# Side-chain swaps in a minibinder against a DUF6292 domain-containing protein

The target was a DUF6292 domain-containing protein from Micromonosporaceae, and the sequence used may cover only one domain.

Target sequence: MTTMEDLYPDGHGYHDAHGPYIDAVAKALDEAGFKTDISWSDPNDPRDGWIGFDMEQQPHRNGEPVWSYDEVGIGWSENRGWHLLCIDDRNGRDSRYVFELAIARLASPETVANAVAEQAGIDAHVASDDYPDVDFPEHTFEDDDIPFDQALAQYREPA

Starting minibinder, 65 residues: QLEVPALSPGNSEAYRRWFRENGYEPLISIFGVDDEGDPFYLFLVASEEDPDELLVVRAPSAERR

The target site consisted of strands bordered by loops. The strands presented aromatic W40 and W50, a stretch running through G75, W76 and S77, and a largely nonpolar patch formed by H83, L85, I87 and V98. Acidic D42, D45 and D48 lay around N44, and another loop carried R90 to R93. The binder met this surface with its first helix and three strands.

All structures and binding effects described here were predicted by computation, and none was measured in a laboratory. Each candidate carried a single swap and was compared with the parent sequence, meaning the best design up to that point.

## S to N at position 12

Binder S12, in the first helix, only grazed target D42 and N44. With N in its place, predicted affinity was higher, and this candidate became the parent sequence.

N12 made only slight contact with target N44. Elsewhere, binder L27 gained a backbone hydrogen bond to target S77 and binder F40 met target R90, while binder S29 and R58 lost their links to target D42 and D89, respectively. The contacts at position 12 did not explain the gain.

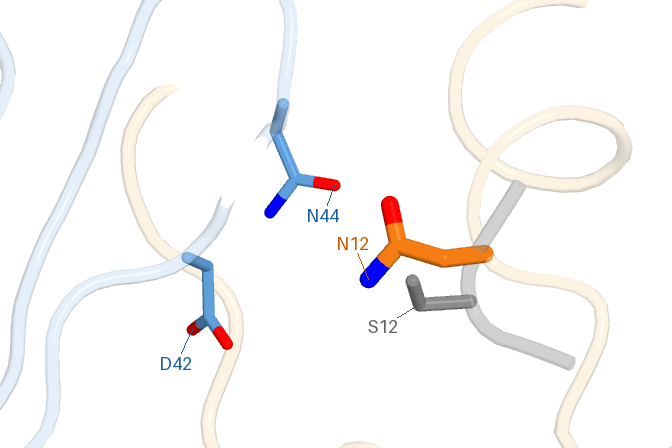
S to N at position 12, with the old side chain in gray, the new one in orange, and target D42 and N44 in blue. Each close-up shows one of several predicted models, with close polar atoms joined by dashes; the text goes by what most predictions agree on, which may be fewer bonds.

## L to A at position 27

In the first strand, binder L27 lay against target S77 and R80 and made a backbone hydrogen bond to S77. The modelled interface deteriorated on the swap to A.

A27 kept only the R80 contact, and binder L54 parted from target V98. The larger leucine probably helped seat this strand against the target.

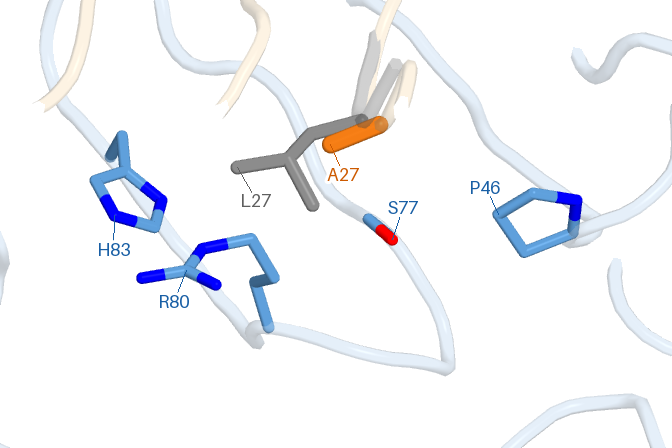
L to A at position 27, shown with target P46, S77, R80 and H83.

## L to Y at position 54

Binder L54, in the third strand, rested on target V98. Swapping it for Y left predicted affinity about the same, and the parent sequence was kept.

Y54 retained V98, reached target R80 and H83, and hydrogen-bonded to both and to target E100. Binder E25 also gained a salt bridge to R80. However, binder L27 lost its bond to target S77 and binder F31 left target W40, which may have cancelled those additions.

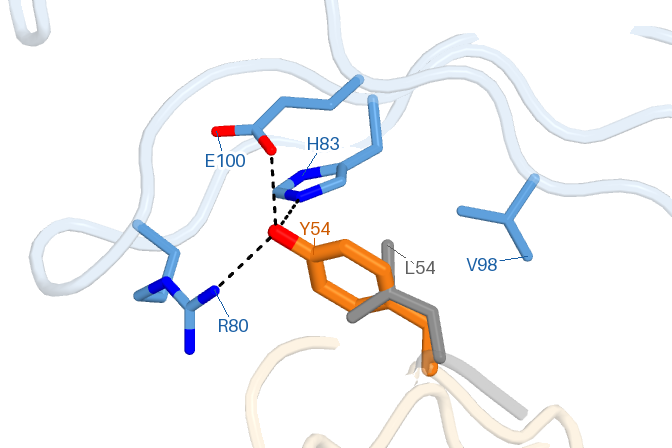
L to Y at position 54, beside target R80, H83, V98 and E100.

## R to H at position 58

This candidate put H in place of binder R58, a third-strand residue touching target N91. The modelled interface was neither better nor worse.

H58 still touched N91, although binder F31 lost contact with target W40. Arginine's length and charge appeared dispensable in this parent sequence.

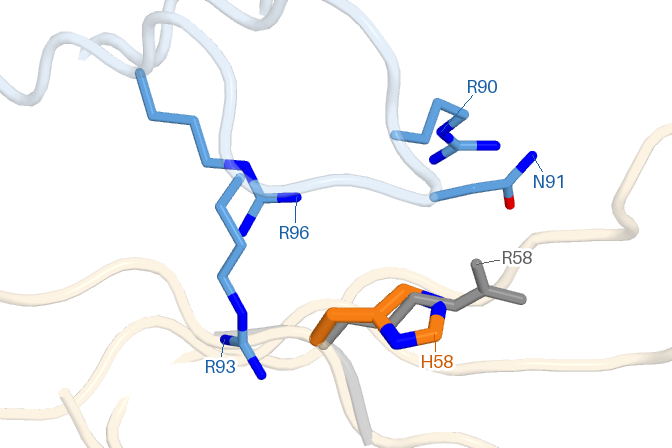
R to H at position 58, with target R90, N91, R93 and R96.

## R to N at position 16

From the first helix, binder R16 leaned on target N44 and formed a salt bridge with target D48. Predicted affinity was essentially unchanged with N here.

N16 merely brushed target N44 and D45. New salt bridges joined binder E25 to target R80 and binder D35 to target R90, while binder L27 lost its bond to target S77 and binder F40 left R90. The new charge pairs may have compensated for the missing one.

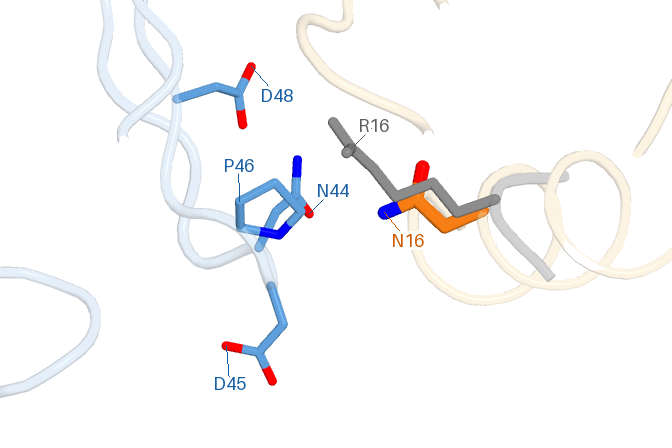
R to N at position 16, near target N44, D45, P46 and D48.

## L to H at position 55

Binder L55 sat in the third strand without any consistent target contact. The swap to H made no appreciable difference to predicted affinity.

H55 found no lasting partner either, and neighbouring binder L54 lost target V98. Position 55 probably contributed little directly to the interface.

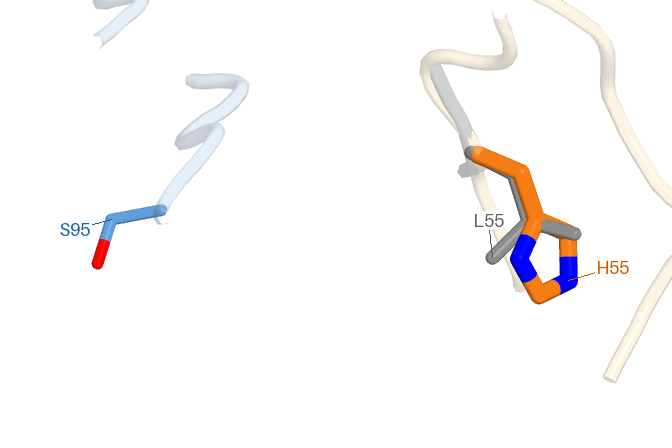
L to H at position 55, shown with target S95.

## I to V at position 28

Binder I28, in the first strand, nestled against target G75 and W76. When it was shortened to V, the modelled interface held level.

V28 kept both contacts, though binder L27 lost its backbone bond to target S77. Valine, also nonpolar and beta-branched, seemed able to do the same job with one carbon fewer.

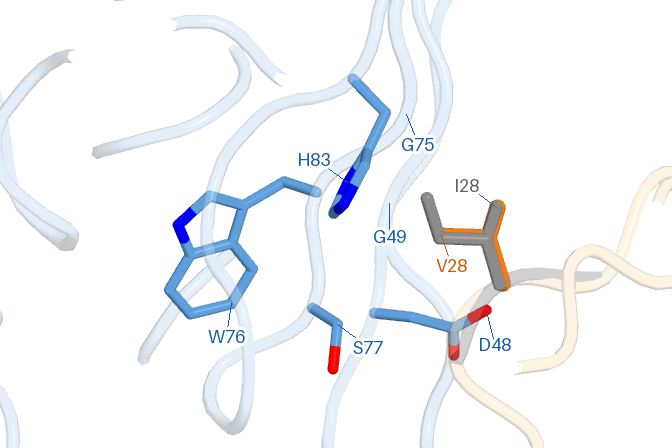
I to V at position 28, with target residues including G75, W76 and S77.

## R to V at position 16

Here V replaced binder R16, the helix residue that contacted target N44 and paired with target D48. Predicted affinity was lower.

V16 only skimmed target D45, and binder S29 regained its hydrogen bond to target D42. Since N had been tolerated without the salt bridge, that loss alone was an incomplete explanation. A nonpolar side chain was probably a poor match for this acidic, polar patch.

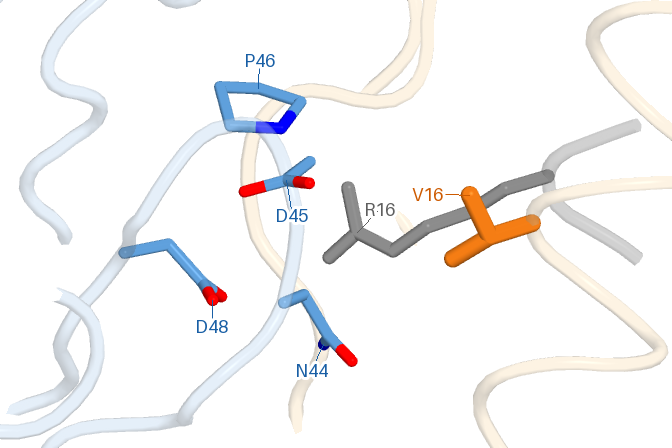
R to V at position 16, beside target N44, D45, P46 and D48.

## I to E at position 28

Binder I28, which lay on target G75 and W76, was swapped for E. The modelled interface deteriorated sharply.

The binder could no longer be placed reliably on the target, so no new contacts could be assigned. A likely cause was the cost of stripping water from a charged group in a spot that suited nonpolar I and V.

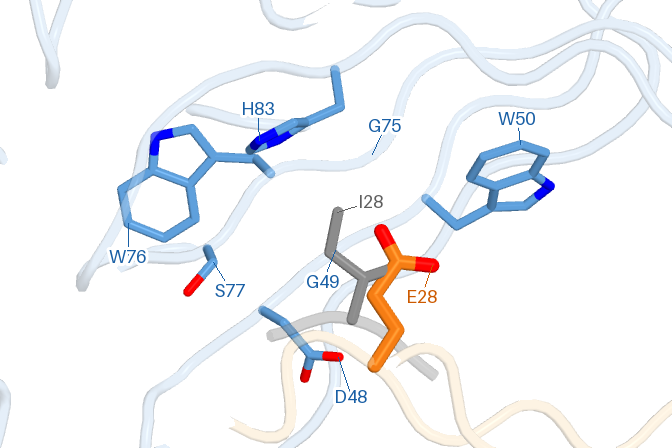
I to E at position 28, overlaid on the parent sequence's pose, with target residues including D48, G75 and W76.

## L to Y at position 44

In the second strand, binder L44 contacted target H83 and V98. The candidate with Y here had lower predicted affinity.

Y44 kept both partners and added target L85, but binder L54 lost V98 and binder V56 lost L85. New polar links to target R80 and D42 also formed elsewhere. The bulky ring seemed to crowd its third-strand neighbours off the nonpolar patch.

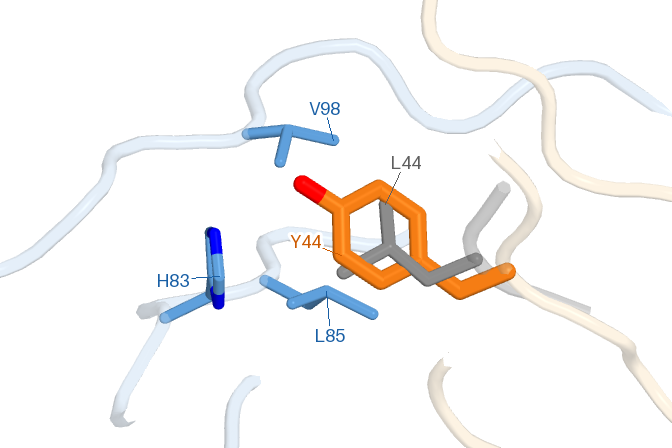
L to Y at position 44, with target H83, L85 and V98.

## L to V at position 44

The same binder leucine, against target H83 and V98, was next swapped for V. Predicted affinity stayed close to that of the parent sequence.

V44 touched target L85 instead, and the other binder residues kept their contacts. Together with the Y result, this suggested that the patch accepted a smaller aliphatic side chain more readily than a larger aromatic one.

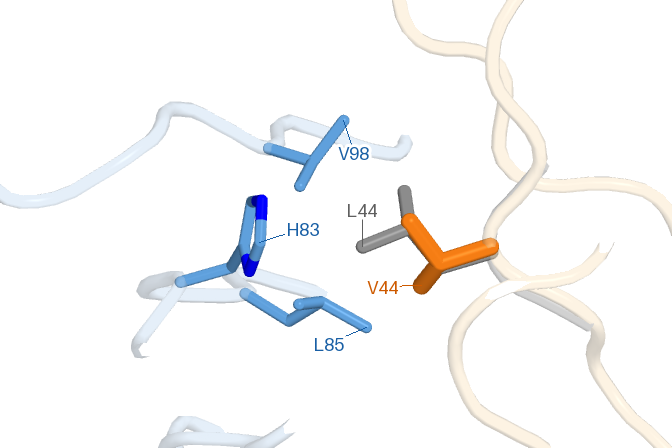
L to V at position 44, alongside target H83, L85 and V98.

## I to R at position 30

Binder I30, in the first strand, sat against target W40 and W50. The modelled interface improved with R, and this candidate, which also carried N12, became the parent sequence.

R30 kept both tryptophan contacts and added a salt bridge to target E71. Binder D34 and D35 engaged target N91, and D34 paired with target R93, while binder F40 left target R90. Arginine probably suited the site because its long side chain could lie along the rings while carrying a positive charge to the nearby acid.

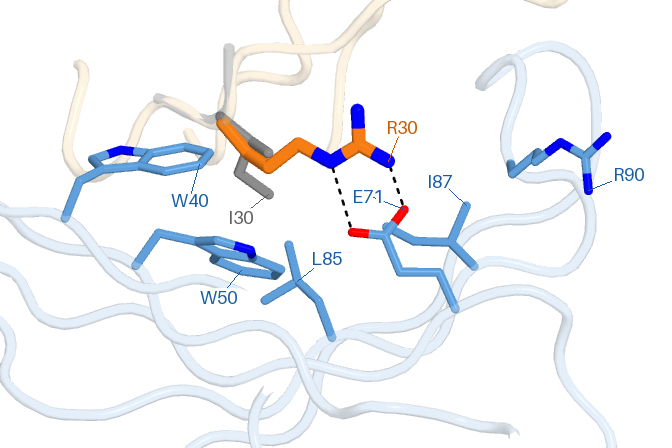
I to R at position 30, with target residues including W40, W50 and E71.

## E to A at position 49

Binder E49 lay in a loop and had no persistent partner on the target. Predicted affinity was much the same after the swap to A.

A49 likewise made no regular contact, so the charge at this position seemed unimportant to the interface.

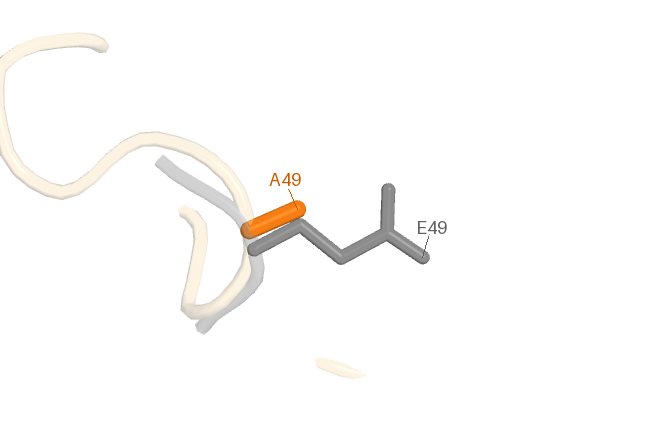
E to A at position 49, with no target residue near enough to draw.

## A to S at position 14

This candidate placed S at binder A14, a first-helix position without sustained target contact. The modelled interface was comparable to that of the parent sequence.

S14 did not engage the target either, which probably explained the neutral result. Binder I28 picked up a contact with target H83, without evident benefit.

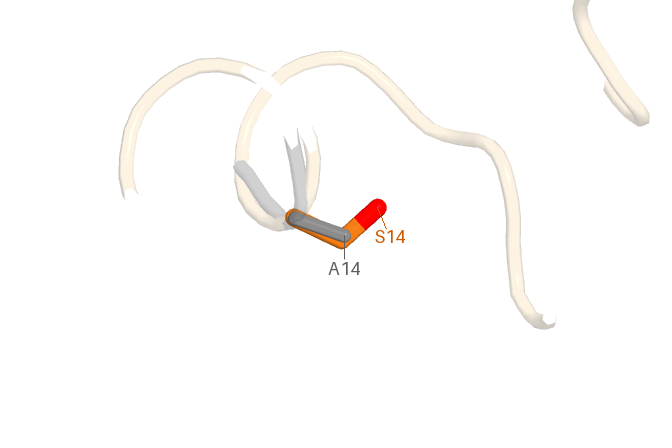
A to S at position 14, too far from the target for any of its residues to appear.

## G to N at position 32

Binder G32, in the first strand, made no consistent contact with the target. Predicted affinity came out lower when it became N.

N32 hydrogen-bonded to target E71, and binder F40 gained target G92. These added contacts did not account for the decline. Asparagine may have competed with binder R30 for E71, or disturbed a backbone shape that favored glycine.

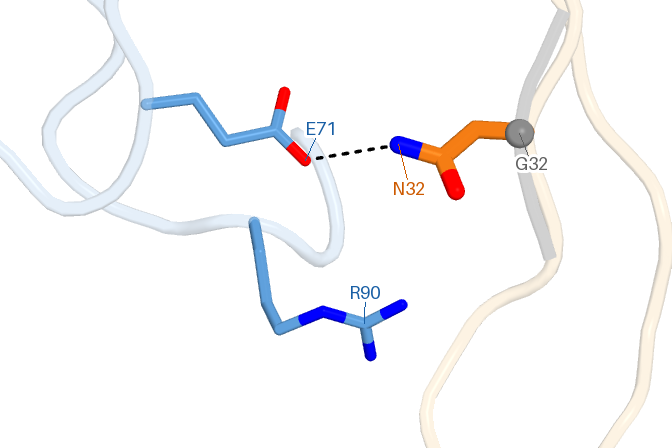
G to N at position 32, near target E71 and R90.

## I to K at position 28

In the current parent sequence, binder I28 touched target G75, W76 and S77. With K in its place, predicted affinity was far lower.

No dependable bound arrangement emerged. Both charges had now fared badly where V was tolerated, which pointed to a need for a compact, nonpolar side chain.

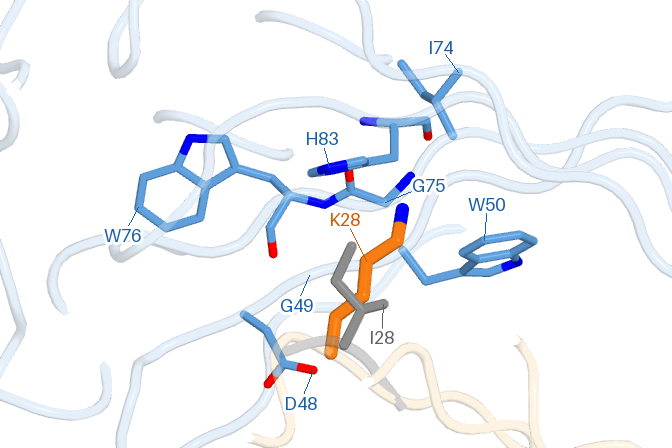
I to K at position 28, superimposed on the parent sequence's pose, with target residues including G75, W76 and H83.

## L to K at position 42

From the second strand, binder L42 pressed against target I87 and R96. On the swap to K, the modelled interface deteriorated severely.

K42 scarcely reached I87 and lost R96. Binder D34 also lost target N91 and R93, and binder I28 lost target S77. A positive charge between a nonpolar residue and an arginine was probably unfavorable enough to loosen the surrounding interface.

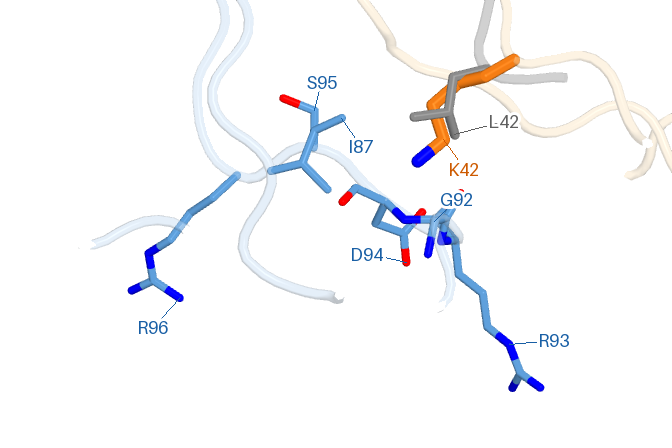
L to K at position 42, with target residues including I87, R93 and R96.

## R to I at position 16

Binder R16, still touching target N44 and paired with target D48, was swapped for I. The result was lower predicted affinity, so the parent sequence was retained.

I16 kept N44 but had no salt bridge. Binder S29 gained hydrogen bonds to target D42 and D48, and binder I28 traded target S77 for H83. As with V, a nonpolar, beta-branched residue probably suited both the polar patch and the helix poorly.

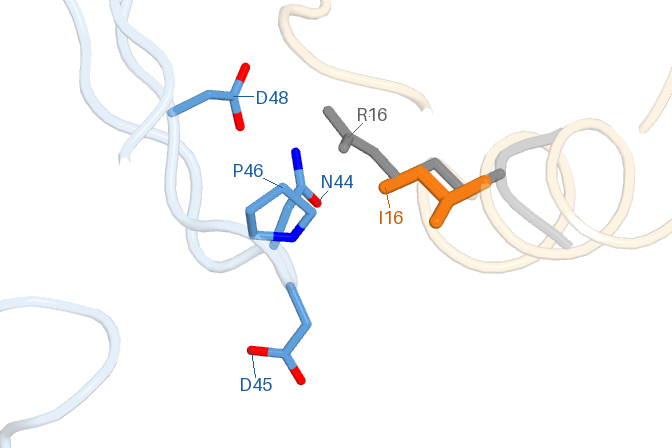
R to I at position 16, shown with target N44, D45, P46 and D48.

## The design with S to N at position 12 and I to R at position 30

Best design overall: QLEVPALSPGNNEAYRRWFRENGYEPLISRFGVDDEGDPFYLFLVASEEDPDELLVVRAPSAERR

Only these two swaps were carried forward. Together they gave far higher predicted affinity than the starting design, and the interface was modelled with confidence.

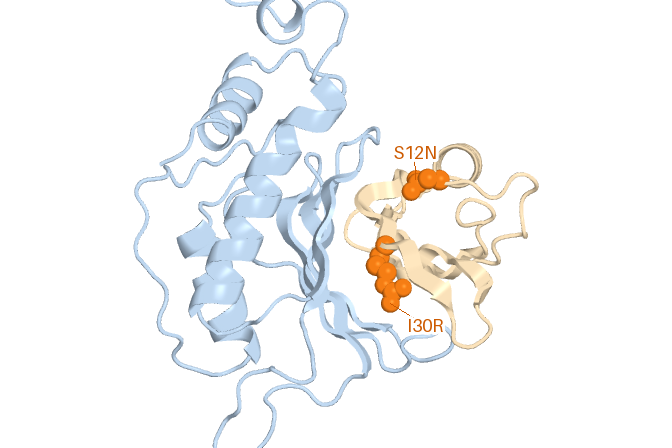
The final complex, with the target in pale blue, the binder in pale orange, and the swapped side chains N12 and R30 as orange spheres.

## What the predictions favored against this target

The predictions favored a nonpolar centre on the binder's strands. Position 28 needed a compact aliphatic residue, I or V, against target G75 and W76, and position 42 favored L against target I87 and R96. Binder L27 did better than A beside target S77 and R80. Position 44 accepted L or V, sharing the patch around target L85 and V98 with binder L54 and V56.

Around that centre, the predictions favored polar and complementary charged residues. Binder R30 covered target W40 and W50 while reaching E71. Position 16 suited R or N near target N44 and D48, and N was preferred to S at position 12 for unclear reasons. Binder D34, D35 and E36 paired with target R90 and R93 in the final model, although they were never swapped.

The changes most worth avoiding were a charge of either sign at position 28 and K at position 42, followed by V or I at 16, A at 27, N at 32 and Y at 44. Extra hydrogen bonds alone, as at positions 32 and 54, were no guarantee of higher predicted affinity.